User: How can a nanobody grip a site made mostly of small hydrocarbon side chains, prolines and exposed glycine backbone, with few charges to pair with? My target is an FMN-dependent dehydrogenase from Microbacteriaceae, possibly a single domain of it.

Target: MPSYRITLSPGALRQGASPERVIPTMTDAAAELVTVEASDVQLVRGTPRIVVRFTADDDELAEQVAAHAASVAATVVEVGGWFVTRRDRGRWKRIA

Starting nanobody: EVQLVESGGGLVQPGGSLTLSCAASGFTFSGRNMAWYRQAPGKKRELVAGIIPFGLTDYMDSVKGRFTISRDNAKNSVYLQMNSLRAEDTAVYYCATASDLARGFDERKMELWGQGTLVTVSS

Predicted structure:
Amino acid sequence: MPSYRITLSPGALRQGASPERVIPTMTDAAAELVTVEASDVQLVRGTPRIVVRFTADDDELAEQVAAHAASVAATVVEVGGWFVTRRDRGRWKRIA
Amino acid sequence: EVQLVESGGGLVQPGGSLTLSCAASGFTFSGRNMAWYRQAPGKKRELVAGIIPFGLTDYMDSVKGRFTISRDNAKNSVYLQMNSLRAEDTAVYYCATASDLARGFDERKMELWGQGTLVTVSS
């Protein structure tokens, strides 16, 4: 099964949300549909990106999982955007 | 009514250490970006270090390995531990905060600034 990542750019926390709940909320949503392998947060030029890695049978399922996880994450944090990559021969390739 | 108050500045010899504190009052900063800036005489203000709510940090190159930013959400405070101080670290140090994580540590997007605390590194 291929490995995928959803990369999400968070904005401001929603009223009443705790920052420590953001990543678990996103990973739990993905875990409803697929096996989550890992999660992480990265700084890119001071801007955070939340990364969730999971396995899925194909790109279409991976995109549906990512859309679901982003939608649920939006309940706790503003979402500035997200995209999906697939592990391909040791590299992460963005899928459209 | 909100404010940030810096403390801990002073005179220190080269190679010495100081800890700066920034206390938030009138608001809870746990979901916000926090950053330290400095302005040396005759220079533009520059980012020193930043910390996001998820705990990741970023530093200007000249302070990496010498300075450490940290936050204590229970005390509504952010700290800057400054070790191995050099004459070029002499500046007024400012604490700043912003709510929109997507803007990172962009100085122009900081919503609130402290009054500053002077650090002088001199023999």

Model: It has to match the surface closely enough to displace water. Numbering each chain sequentially, the binder's CDR2 sets F54 among target V22, V41, P48 and I50, flanked by its own I52, P53 and L56, while CDR3 contributes L101 and F105. All structures and effects here come from comparing computationally predicted complexes, and none is measured. Each candidate is judged against the parent sequence, meaning the best design so far.

User: What does D58->E do in CDR2?

Model: Predicted affinity is essentially unchanged, so the parent sequence stays. Binder D58 only grazes target L43 and G46. The longer glutamate reaches the G46 backbone with a hydrogen bond, which may merely replace one made with water.

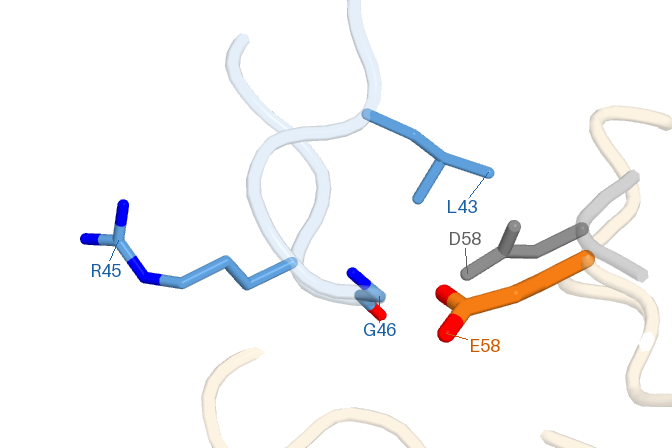
D58->E beside target L43, R45 and G46, with the old side chain gray, the new one orange and target residues blue. The close-ups each come from a single predicted structure, whose polar contacts are dashed; the text counts only contacts that most of the models share.

User: And G31->R in CDR1?

Model: Predicted binding is far weaker. The binder's glycine lightly touches target L13 and P19, and the arginine candidate cannot be placed reliably. A long, charged side chain may crowd this nonpolar edge.

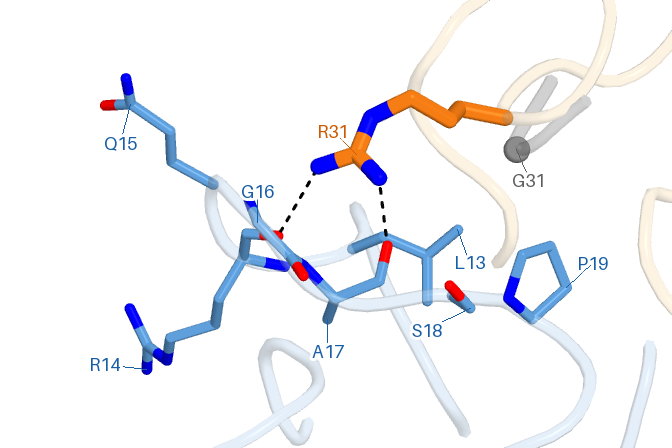
G31->R with the target stretch from L13 to P19.

User: What about P53->A + D58->N?

Model: Predicted affinity falls. In the parent sequence, P53 rests against target P19 and D58 is peripheral. Losing the contact between proline rings could matter, but the new arrangement is uncertain and neither mutation is tested alone.

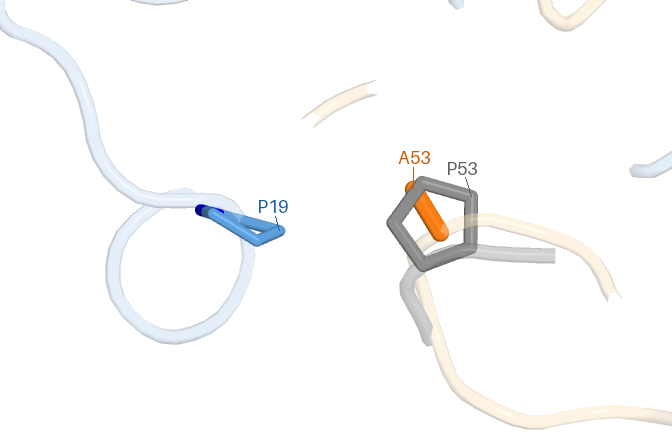
P53->A next to target P19.

User: How does L101->Y fare in CDR3?

Model: Predicted affinity is much lower. Binder L101 lies across target P10, G11 and P48. Where tyrosine would settle is unclear, though its flat ring and hydroxyl may suit that patch less than branched hydrocarbon does.

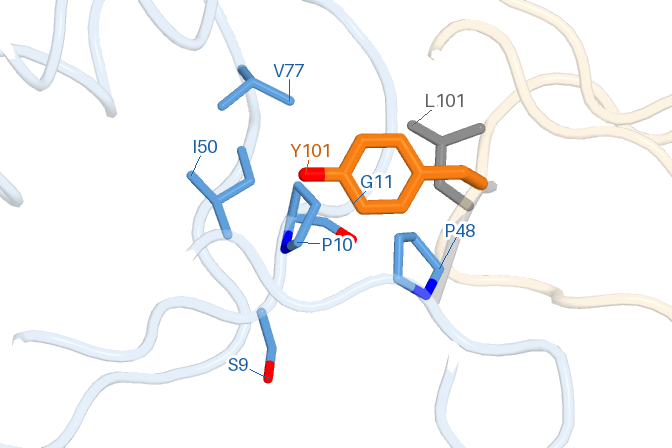
L101->Y overlaid on the parent sequence's pose, near target P10, G11 and P48.

User: And L56->F?

Model: Predicted affinity falls sharply. Binder L56 fits against the target strand at V41, Q42 and L43, while the candidate has no dependable geometry. Both side chains are hydrophobic, so size or shape is the likelier problem.

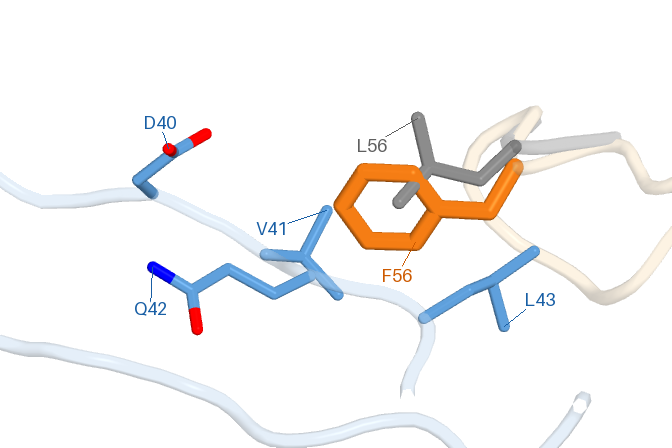
L56->F superimposed on the parent sequence's pose, beside target V41, Q42 and L43.

User: What happens with A102->Y?

Model: Predicted binding is weaker. Binder A102 just brushes target P10, G11 and T47. The tyrosine's contacts are unresolved, but light contact need not mean there is room for a ring.

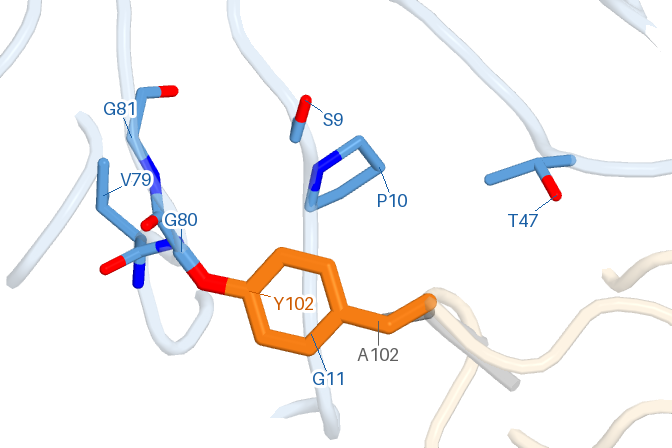
A102->Y near target P10, G11 and T47.

User: And F105->T?

Model: This candidate has far lower predicted affinity. Binder F105 covers target G46, whose lack of a side chain lets a ring approach the backbone. Threonine is probably too small to do likewise, although its placement is uncertain.

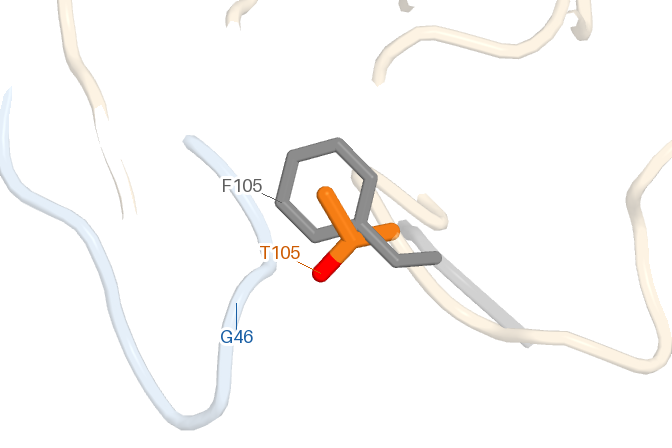
F105->T beside target G46.

User: What about D100->A + G104->S?

Model: The pair gives weaker predicted binding. Binder D100 skims target G11 and A12, and binder G104 skims target G46 and T47. Either mutation might reshape CDR3, but there is no trustworthy new structure, and these faint contacts don't explain the loss.

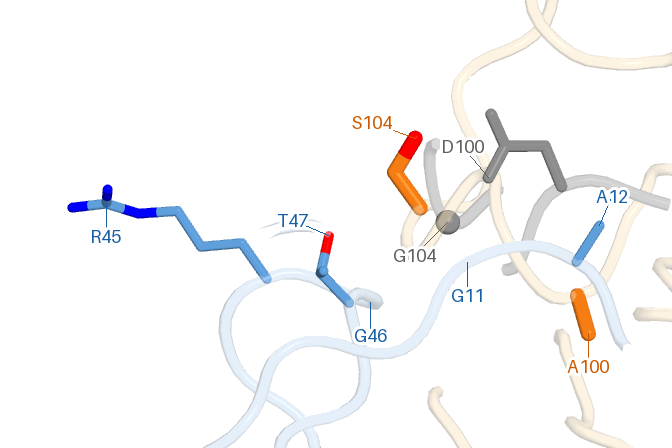
D100->A + G104->S laid onto the parent sequence's pose, with target G11, A12, G46 and T47.

User: What does G31->D do?

Model: Predicted affinity is lower, and the binding geometry is unsettled. Aspartate would bring a charge near target L13 and P19, where glycine makes only light contact. Since both charges lose here, bulk, polarity or reduced backbone freedom seems more relevant than the sign.

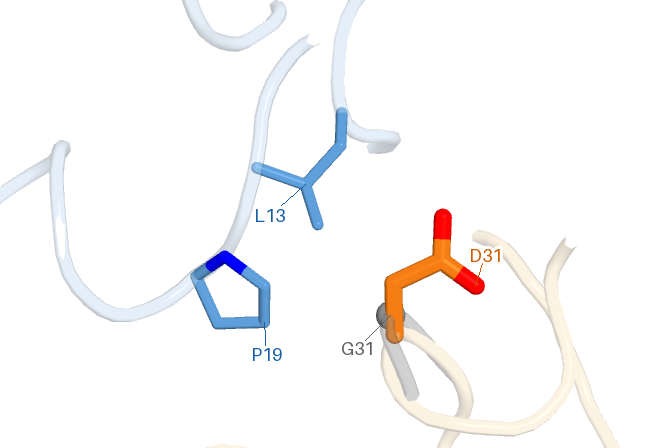
G31->D near target L13 and P19.

User: And L101->T?

Model: Predicted binding is much weaker. Threonine's contacts cannot be assigned, but it offers less hydrocarbon than leucine to target P10, G11 and P48. Together with the tyrosine result, this suggests the patch prefers a medium-sized, nonpolar partner.

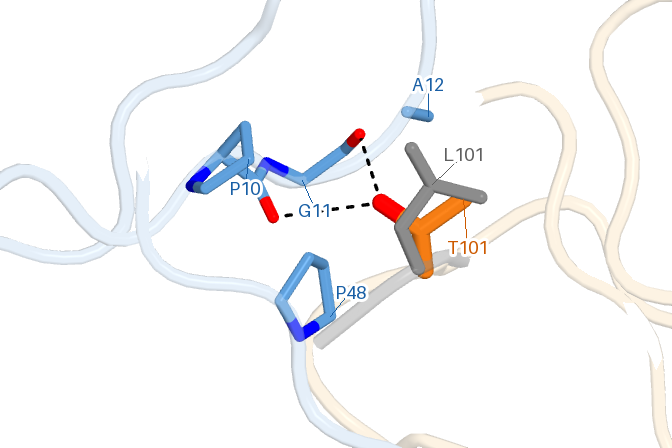
L101->T with target P10, G11, A12 and P48.

User: How about F54->L + S99->A?

Model: Predicted affinity falls. Binder F54 occupies the pocket formed by target V22, V41, P48 and I50, whereas binder S99 hardly reaches target A12. Leucine may underfill the pocket, though paired mutations and an uncertain structure leave the cause open.

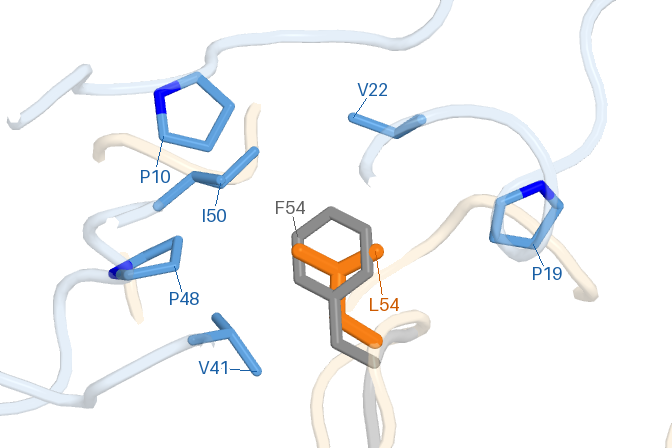
F54->L among target V22, V41, P48 and I50.

User: And S99->Y + A102->N?

Model: Together they lower predicted affinity. Both small binder residues sit at the fringe, S99 by target A12 and A102 by target P10, G11 and T47. Larger replacements might disturb the loop, but no reliable placement shows which matters.

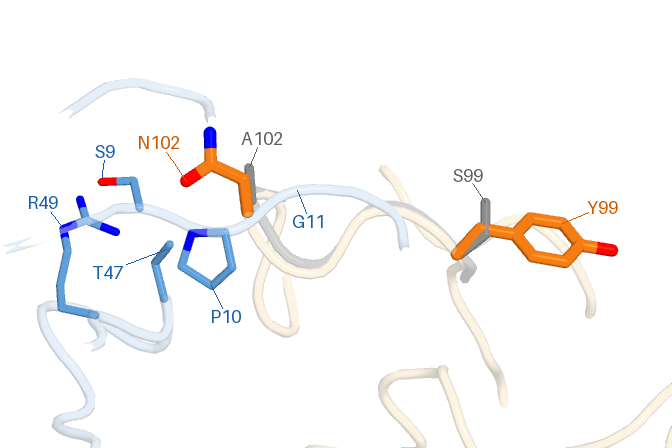
S99->Y + A102->N with target P10, G11 and T47.

User: What about G31->P + F54->W?

Model: Predicted binding is far stronger, and this candidate becomes the parent sequence. Binder P31 presses against target L13, which glycine only grazed. W54 keeps phenylalanine's contacts with target V22, V41, P48 and I50, extends to P10 and P19, and hydrogen bonds to the P19 backbone. Its larger ring system and NH donor plausibly suit a nonpolar pocket edged by a carbonyl, although this comparison cannot divide the credit.

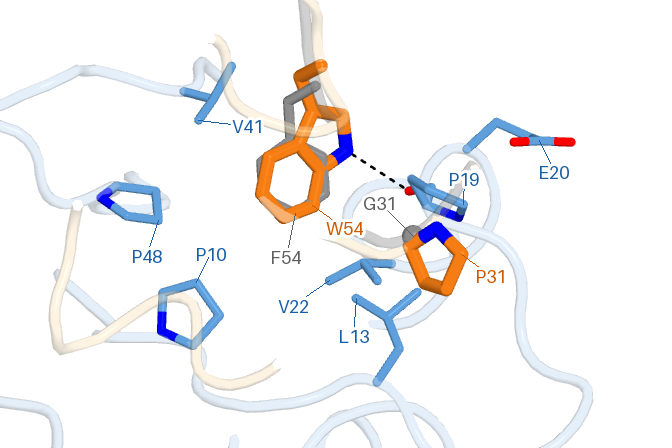
G31->P + F54->W with target P10, L13, P19, V22, V41 and P48.

User: From there, what does P31->L do?

Model: Predicted affinity is lower. Leucine contacts target L13 as proline does. Elsewhere, binder I52 gains target P48, binder D100 gains target G11, and binder L101 trades target P48 for P10. These shifts don't clearly explain the loss, so added contacts alone are a poor guide.

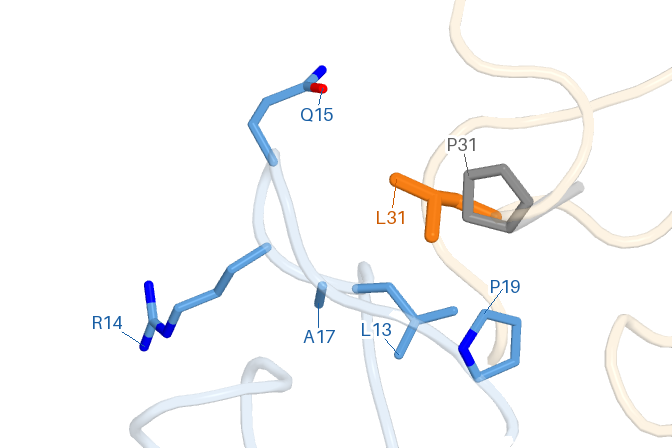
P31->L beside target L13, R14 and P19.

User: And S99->R?

Model: Predicted affinity rises, and the mutation joins the parent sequence. Like serine, the binder's arginine only brushes target G11 and A12, so direct contacts don't account for the gain. Longer-range electrostatic attraction is one possibility.

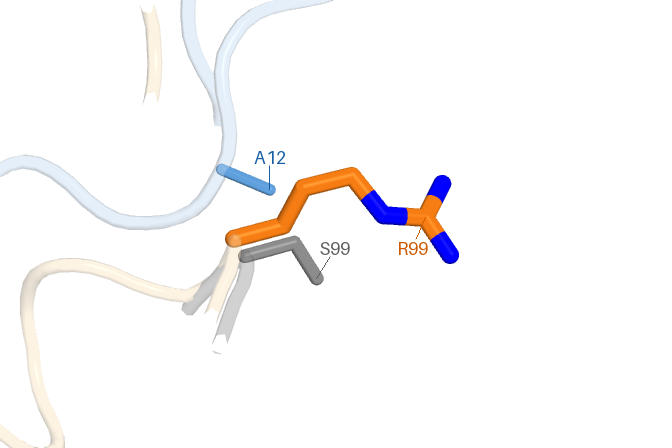
S99->R near target A12.

User: How does T57->Y + G104->Y fare?

Model: Predicted binding is much weaker, so neither is kept. Binder T57 lies at the edge of target L43, and binder G104 skirts target G46 and T47. The added rings may crowd the interface, or CDR3 may need glycine's flexibility, but the candidate's structure is too uncertain to say.

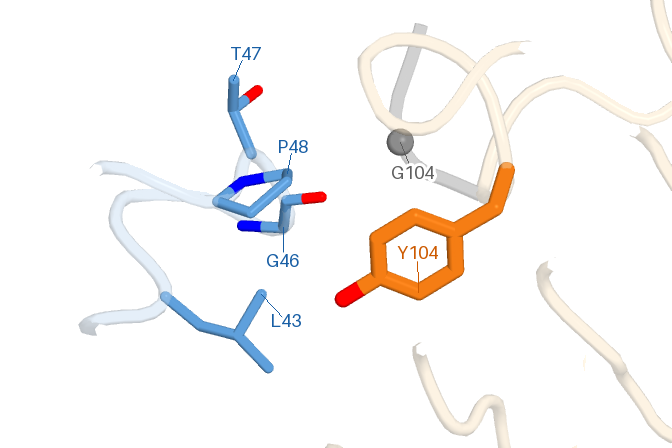
G104->Y with target L43, G46, T47 and P48.

User: What about P31->G?

Model: Predicted affinity is higher, and the mutation is carried forward. The restored glycine only lightly touches target L13 and P19, and binder A102 loses a backbone hydrogen bond with target P10. In exchange, binder R99 forms a salt bridge with target E78, while binder I52 and L101 settle against target P48 and P10, respectively. Glycine may let the loops seat differently. This also suggests that W54 drove the earlier paired gain, though R99 was absent then.

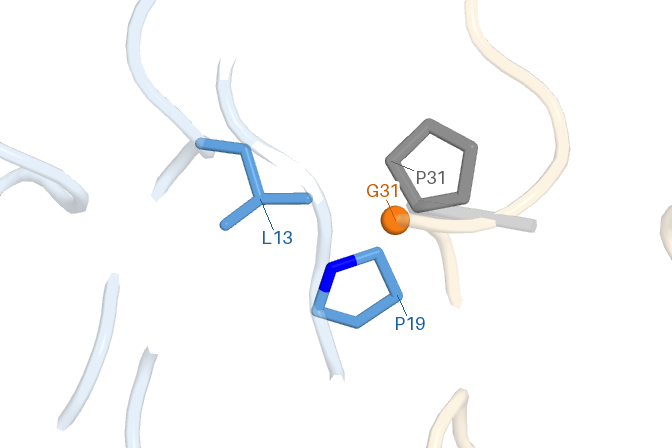
P31->G beside target L13 and P19.

User: Which design is best overall?

Model: It is that candidate, which differs from the start by F54->W + S99->R and has far stronger predicted binding.

Final sequence: EVQLVESGGGLVQPGGSLTLSCAASGFTFSGRNMAWYRQAPGKKRELVAGIIPWGLTDYMDSVKGRFTISRDNAKNSVYLQMNSLRAEDTAVYYCATARDLARGFDERKMELWGQGTLVTVSS

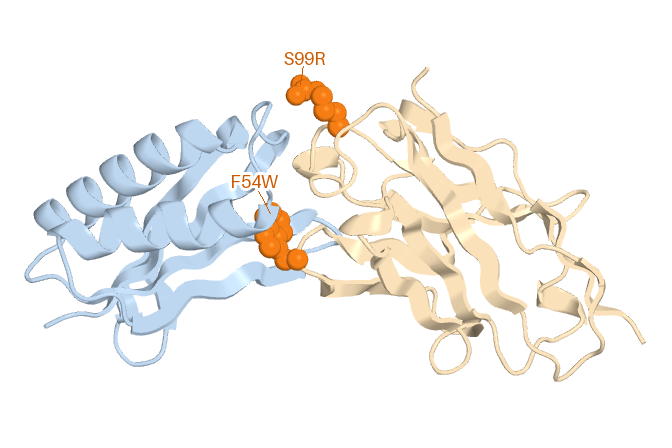
The whole final complex, with the target pale blue, the binder pale orange and the side chains from F54->W + S99->R as orange spheres.

User: So what does this target want from a binder?

Model: The predictions favor a closely fitted hydrophobic core. At its center is tryptophan at binder position 54, filling the pocket around target V22, V41, P48 and I50 and bonding to the P19 backbone. Binder I52, P53 and L56 surround it, covering target P48, P19 and the strand from V41 to L43.

In CDR3, they favor leucine at 101 over target P10 and G11, phenylalanine at 105 over target L43 and G46, and arginine at 99 within reach of target E78. In CDR1, glycine fares best of the residues tried at 31.

They disfavor the aromatic replacements tried at 56, 101 and 102, threonine at 101 or 105, and charge or bulk at 31. Keeping binder G104 also looks prudent, although that evidence comes only from paired mutations.